Side-chain swaps in a minibinder against a Flavobacterium DUF1573 protein

The target is a DUF1573 domain-containing protein from Flavobacterium sp.

Target sequence: MTPSTLAWKEDTYNFGDIEKGKPVSHDFTFKNTTKQTVLITNVKASCGCTATNYTKTPIKPGESGSVTATFNAANPNAFNKQITVTTSDSDVNKILTIKGKVIGGDTEAAPSVVKQQ

Starting binder, the initial lead: SSSALRRRRLIRYYLYYYDYYQNANANGGDGDAAQLLQLLQRKLQRLQQLLQQDDEEAARRRRRRYSS

Predicted structure:
Amino acid sequence: MTPSTLAWKEDTYNFGDIEKGKPVSHDFTFKNTTKQTVLITNVKASCGCTATNYTKTPIKPGESGSVTATFNAANPNAFNKQITVTTSDSDVNKILTIKGKVIGGDTEAAPSVVKQQ
Amino acid sequence: SSSALRRRRLIRYYLYYYDYYQNANANGGDGDAAQLLQLLQRKLQRLQQLLQQDDEEAARRRRRRYSS
Repeated sequence: MTPSTLAWKEDTYNFGDIEKGKPVSHDFTFKNTTKQTVLITNVKASCGCTATNYTKTPIKPGESGSVTATFNAANPNAFNKQITVTTSDSDVNKILTIKGKVIGGDTEAAPSVVKQQ
Repeated sequence: SSSALRRRRLIRYYLYYYDYYQNANANGGDGDAAQLLQLLQRKLQRLQQLLQQDDEEAARRRRRRYSS
């Protein structure tokens, strides 16, 4: 079992506050720093709320590949979702993370004063 | 699964030949090397699809074992 040596630009992306019902997307990129051509063999999101796409073609040494994560923002509240990437150069999966907070369309400049406690 | 291991080995095998014919295409670019590169790319794409199906089947099989 050999960990991948691909050079990912980042492995975590924070969308910050995003609008409910408006999907957001981010590209995670890496450079193939190995001496062999690499293929992205699979990409799997931790939930159906996240759609993925990725470079389907072989990636030569020195070239870059990408994984796109699109989060549907269907439900309010904070989210933290993982994307598992499998590549041909290693048996060890790469974990990418997207996070943020979906705002339910109201203005959160101040907490609501309607409390029934 | 053993099929997933075989498919991963085949991907590495086809990638070796993809590199080989990529160099040949750069040196002359005739139709033989280009056609072989397209064939290898289609085989790699098919293996990608099968690996994805394998992961989904394994997950369904695990669920079935626990629910029956």

Structures and outcomes here are all computed, so each verdict reflects how a model scores the predicted interface and none comes from an experiment.

The first variant is Gln48→Tyr, in the binder's second helix. The glutamine rests against target Leu39 and Thr41 and hydrogen-bonds to the backbone of target Ile40 and Lys56. The variant scores far below the start. No reliable complex emerges, perhaps because a stiff ring cannot reach those backbone groups as a flexible amide does.

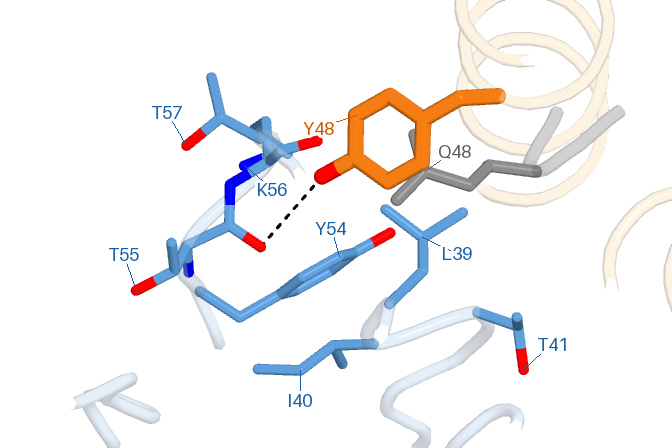
Gln48→Tyr near target Leu39, Ile40, Thr41 and Lys56, with the old side chain gray, the new one orange and target residues blue. Throughout, dashed lines are the polar contacts of just the one model drawn; a bond that most other predictions lack is treated as absent in the text.

Next is Asp19→Glu + Gln22→Arg + Gln52→Met. In the first helix, Asp19 hydrogen-bonds to the side chain and backbone of target Thr37, and Gln22 touches target Lys60; in the second, Gln52 meets target Asn42. The combination ranks far worse, and its docking is uncertain. A longer acid or an arginine facing lysine could be responsible, but neither is isolated.

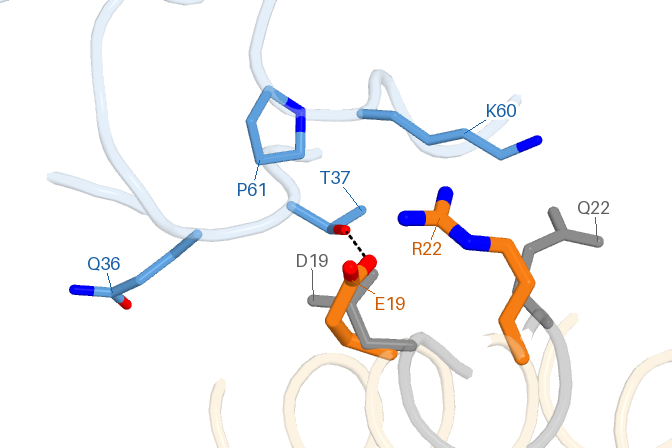
Asp19→Glu and Gln22→Arg near target Thr37 and Lys60.

Gln41→Arg + Gln48→His + Leu51→Ala changes the second helix's contacts with target Pro58, the backbone at target Ile40 and Lys56, and target Thr41, respectively. The predicted loss is large. With no dependable binding arrangement to inspect, the blame cannot be divided.

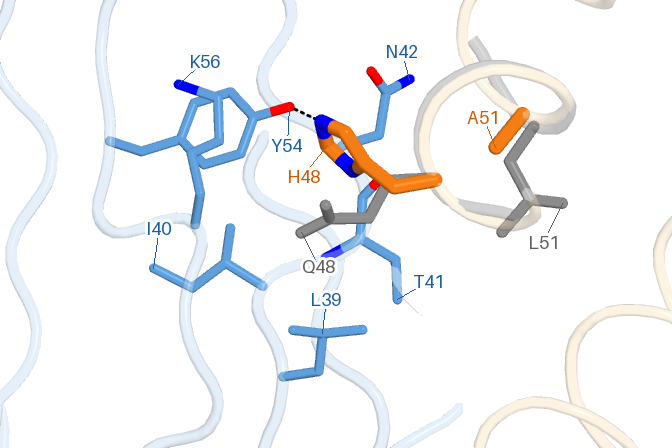
Gln48→His and Leu51→Ala near target Ile40, Thr41 and Lys56.

Leu15→Phe replaces a first-helix residue nestled among target Thr37, Leu39 and Pro58. It is far inferior by the score. The model cannot place the binder with confidence, which suggests too little room for a phenyl ring.

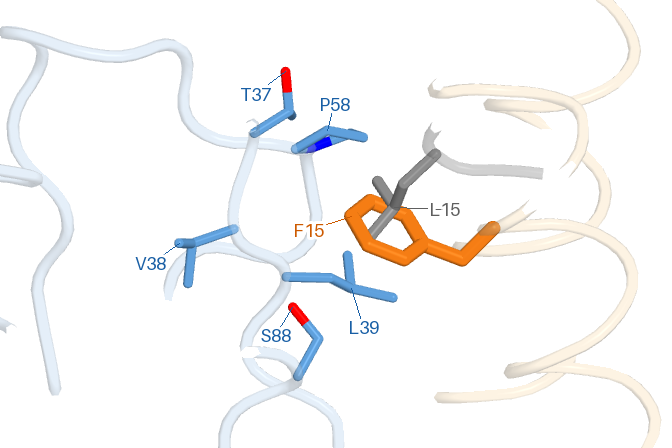
Leu15→Phe beside target Thr37, Leu39 and Pro58.

Gln52→Arg lengthens the side chain lying against target Asn42. It scores about level with the current lead and is not kept. Arginine preserves that contact and hydrogen-bonds to target Tyr54, so the site seems to tolerate a long polar residue without rewarding the extra bond.

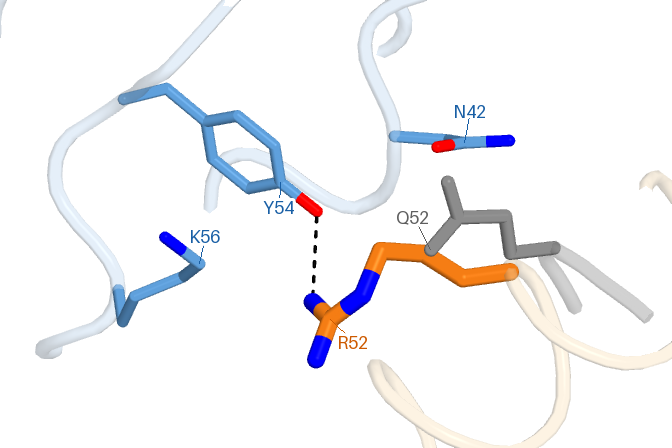
Gln52→Arg near target Asn42 and Tyr54.

Arg12→Thr swaps a first-helix residue that salt-bridges to target Asp91 and hydrogen-bonds to the backbone of target Ser88. This variant is predicted to bind worse. Threonine only grazes target Ser88, apparently lacking the reach and charge to hold this loop.

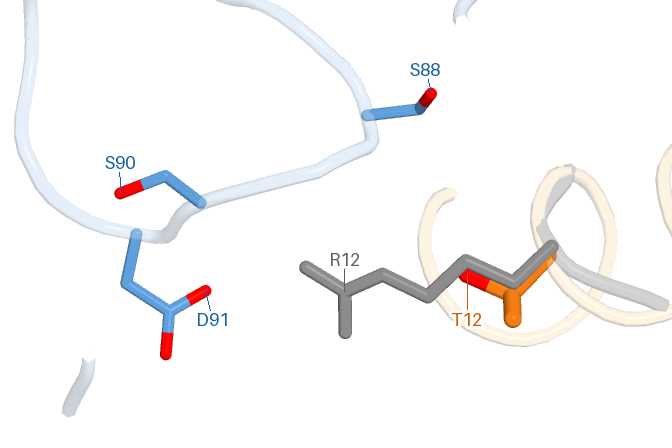
Arg12→Thr near target Ser88 and Asp91.

Ile11→Tyr + Arg12→Ser + Gln48→Glu alters those same arginine contacts, the backbone bonds of Gln48, and an isoleucine lying on target Leu39 and Thr41. It ranks far worse and yields no trustworthy complex. Glutamate cannot normally donate hydrogen bonds as glutamine does, though any of the swaps may contribute.

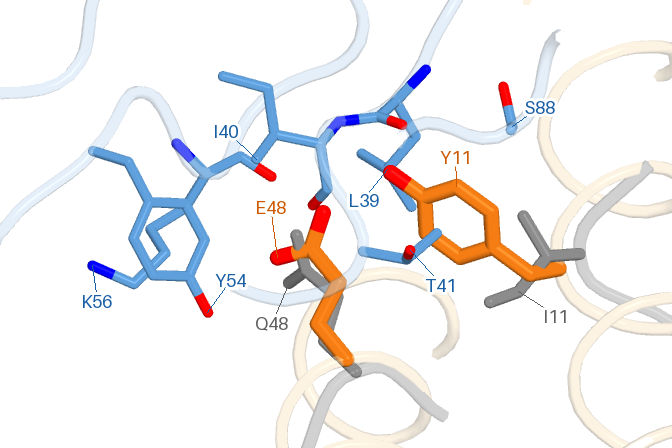
Gln48→Glu and Ile11→Tyr, overlaid on the earlier design's pose, near target Leu39, Ile40, Thr41 and Lys56.

Arg7→Tyr changes a first-helix position with no persistent target contact. It scores above the start and becomes the current lead. The tyrosine makes no lasting contact either, although binder Asp55 gains a salt bridge to target Lys44. Local contacts do not explain the gain, which may be indirect.

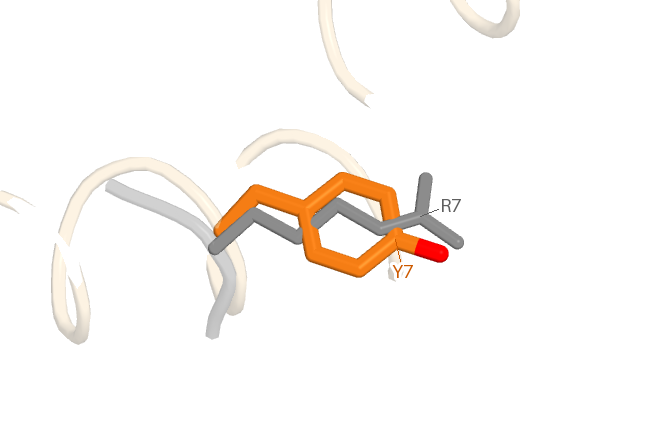
Arg7→Tyr, with no target residue close enough to draw.

Arg12→Leu + Asp19→His + Asp55→Asn replaces the partners of target Asp91, Thr37, and Asn42 and Lys44, respectively. The result is a large predicted loss. Leucine touches target Ser88 without the old polar bonds, and asparagine just brushes target Asn42. Histidine bonds to the side chain of target Thr37 and touches target Pro61, but misses the backbone. Binder Arg63 also ends up near the similarly charged target Lys44. These changes probably add up.

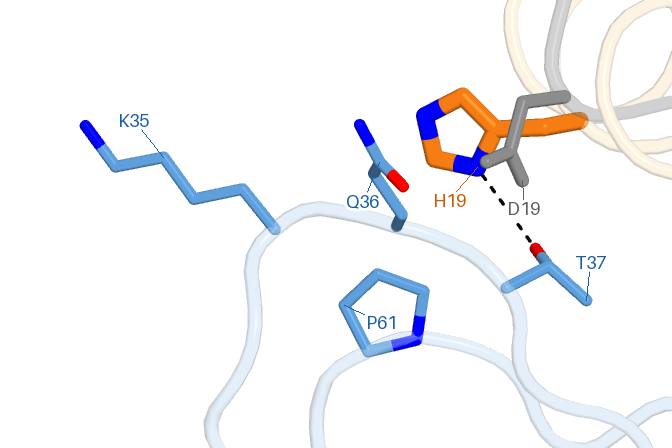
Asp19→His near target Thr37 and Pro61.

With Gln41→Phe, a ring replaces the amide resting on target Pro58. The variant scores far below the current lead. Phenylalanine contacts both target Thr57 and Pro58, but the bridge from binder Asp55 to target Lys44 disappears. Perhaps the added bulk shifts the second helix.

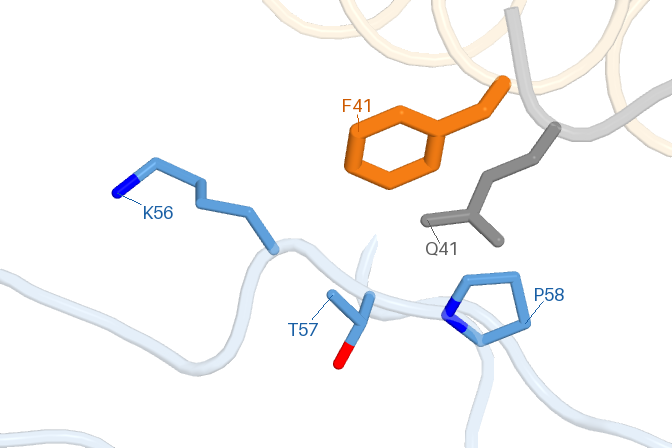
Gln41→Phe beside target Thr57 and Pro58.

Arg12→Gly + Gln48→Trp + Asp55→Glu involves the bridges to target Asp91 and Lys44 and the backbone bonds to target Ile40 and Lys56. It is predicted to bind far worse, with no convincing docked structure. Glycine removes a side chain and tends to loosen helices, while tryptophan may crowd its site; the effects cannot be separated.

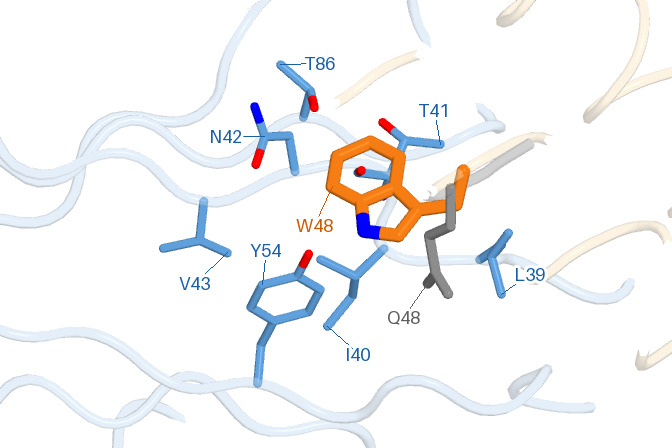
Gln48→Trp, overlaid on the earlier design's pose, near target Leu39, Ile40, Thr41 and Tyr54.

Asp19→Ile puts a hydrocarbon where the acid hydrogen-bonds to target Thr37. By the score it is far inferior. The binder's placement becomes uncertain, plausibly because isoleucine's side chain offers no partner for the target's hydroxyl or backbone.

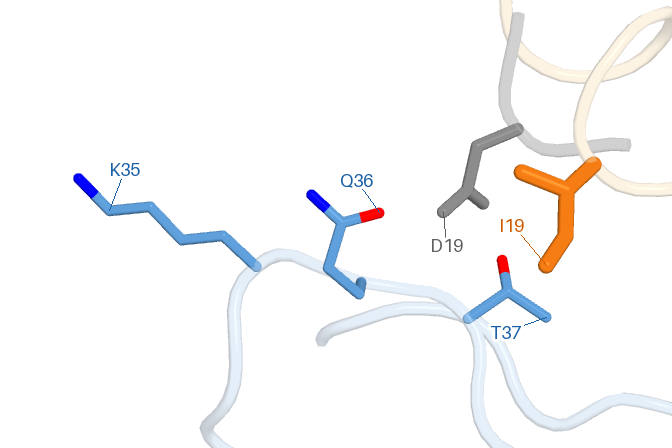
Asp19→Ile near target Gln36 and Thr37.

Gln52→Ile changes a residue that, in the current lead, only skims target Asn42 and Tyr54. It ranks worse. Isoleucine retains just a faint contact with target Tyr54. Since arginine is tolerated, length and polarity may suit this spot more than a branched hydrocarbon does.

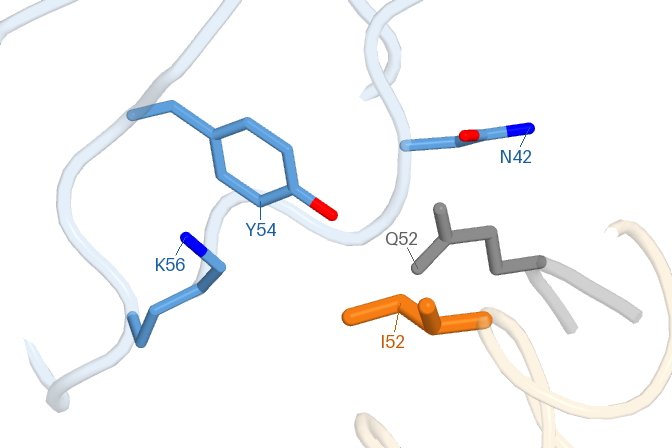
Gln52→Ile near target Asn42 and Tyr54.

Asp19→Thr offers a hydroxyl in place of the carboxylate holding target Thr37. The predicted loss is large. Threonine keeps a side-chain hydrogen bond but loses the backbone bond and close packing. As with histidine, bonding to the side chain alone appears insufficient.

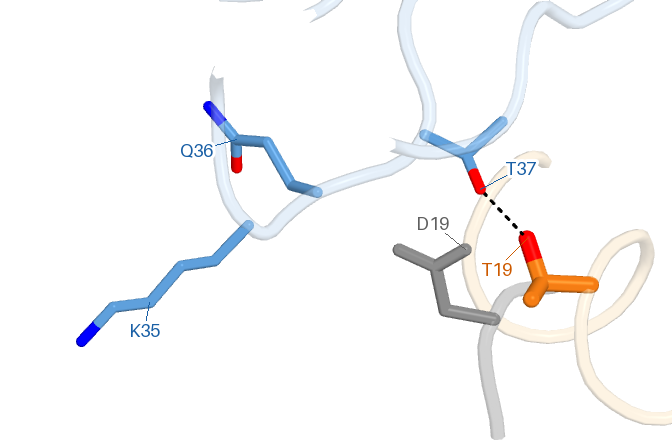
Asp19→Thr near target Gln36 and Thr37.

Gln48→Arg replaces the amide that touches target Leu39 and Lys56 and bonds to the backbone of target Ile40 and Lys56. It is superior by the score and becomes the current lead. Arginine keeps those backbone bonds while lying against target Thr41, Tyr54 and Lys56. Binder Gln52 gains hydrogen bonds to target Tyr54 and the backbone of target Thr41, though binder Ile11 and Tyr18 lose some packing. A flexible hydrogen-bond donor probably suits exposed backbone carbonyls here, which would fit the poor showing of the variants carrying rings or glutamate.

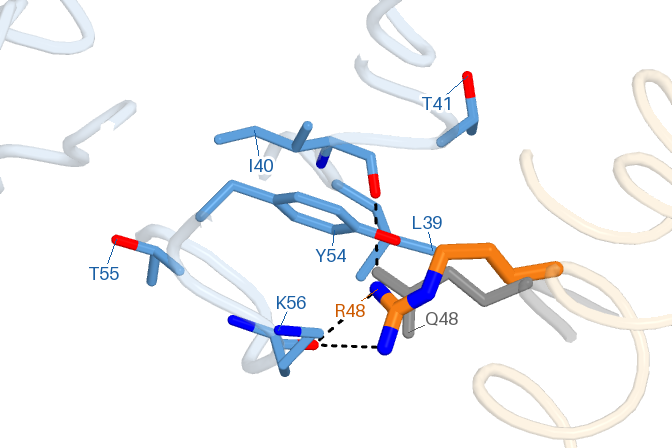
Gln48→Arg among target Ile40, Thr41, Tyr54 and Lys56.

Tyr66→His sits near the end of the second helix, without regular target contact. The ranking is essentially unchanged, and the swap is dropped. Histidine likewise stays clear of the target.

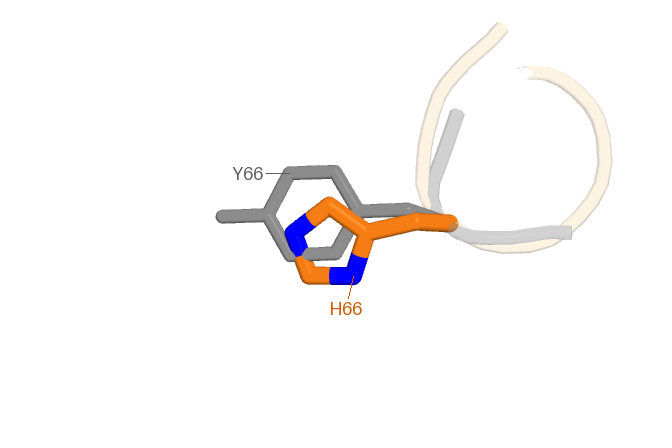
Tyr66→His, with no target residue within drawing distance.

Gln22→Leu + Gly28→Thr + Gln41→Glu changes the residues touching target Lys60 and Pro58, plus a first-helix glycine with no stable target contact. Together they give a predicted gain and are carried forward. Leu22 and Glu41 keep the old partners, and Thr28 stays off the interface. Binder Tyr18 regains target Thr37, Asp19 touches target Gln36, and Gln45 bonds to the backbone of target Lys56. Meanwhile, binder Leu15 loses packing with target Leu39, and Leu51 with target Thr41. Leucine may suit lysine's hydrocarbon stem, and glutamate the nearby positive charges, but no single swap can take credit.

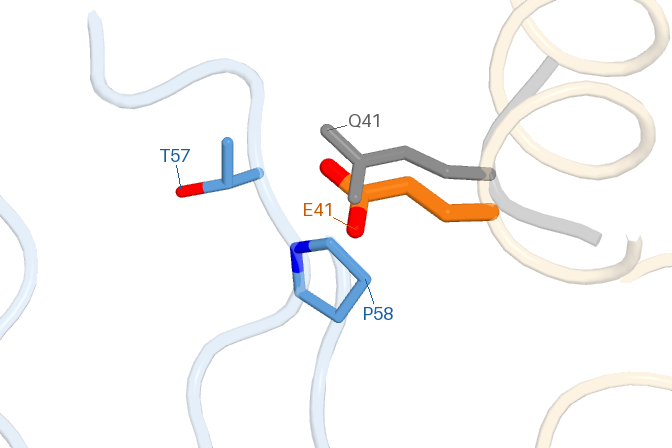
Gln41→Glu beside target Thr57 and Pro58.

Leu51→Tyr + Asp54→Gly + Asp55→Leu remodels the second helix where Leu51 now grazes target Thr41, Asp54 has no lasting contact, and Asp55 brushes target Asn42. It scores about the same as the current lead and is not adopted. Tyr51 and Leu55 settle against target Thr41 and Asn42, and binder Arg8 bridges to target Asp91, but Gln45 loses its backbone bond. The changes may offset one another.

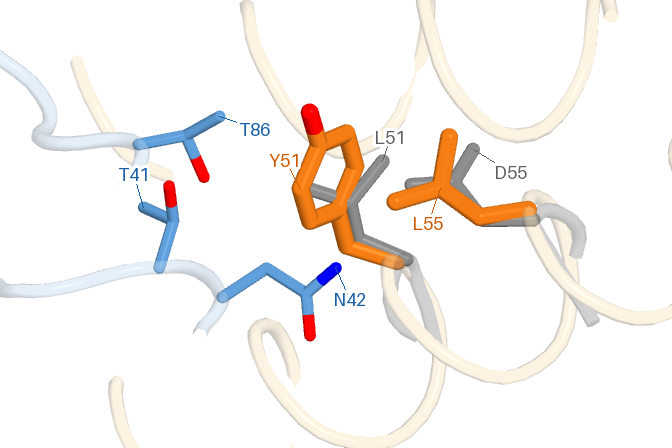
Leu51→Tyr and Asp55→Leu near target Thr41 and Asn42.

The best design overall carries Arg7→Tyr + Gln22→Leu + Gly28→Thr + Gln41→Glu + Gln48→Arg. It ranks far better than the start, with a confidently predicted interface.

Final binder sequence: SSSALRYRRLIRYYLYYYDYYLNANANTGDGDAAQLLQLLERKLQRLRQLLQQDDEEAARRRRRRYSS

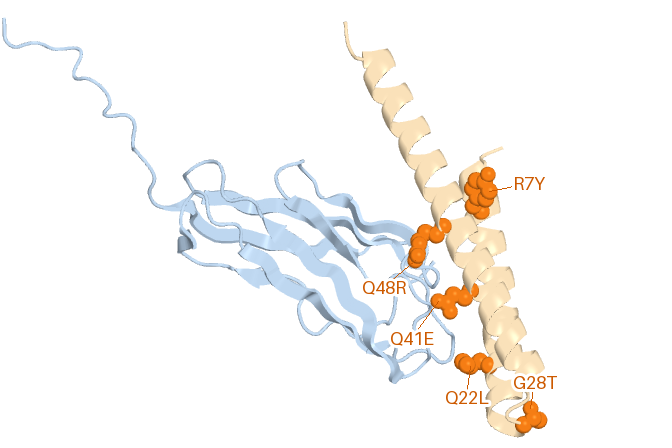
The final complex, with the target pale blue, the binder pale orange and side chains that differ from the start as orange spheres.

For this target, the predictions favor polar side chains that reach exposed backbone. On the binder's first helix, that means aspartate at 19 for target Thr37 and arginine at 12 for target Ser88 and Asp91. On the second, it means arginine at 48 for target Ile40 and Lys56, with glutamine or another long polar residue at 52 near target Asn42 and Tyr54. Binder Gln45 adds backbone bonding, and Leu15 and Tyr18 supply packing around target Thr37 and Pro58. Leu22 and Glu41 fit, though their support comes only from a combined swap.

The predictions argue against replacing Asp19, shortening Arg12, putting isoleucine at 52, or placing aromatic rings at 15, 41 or 48. Binder positions 51 and 55 look more forgiving, at least when changed together with 54, but extra contacts alone do not guarantee a better ranking.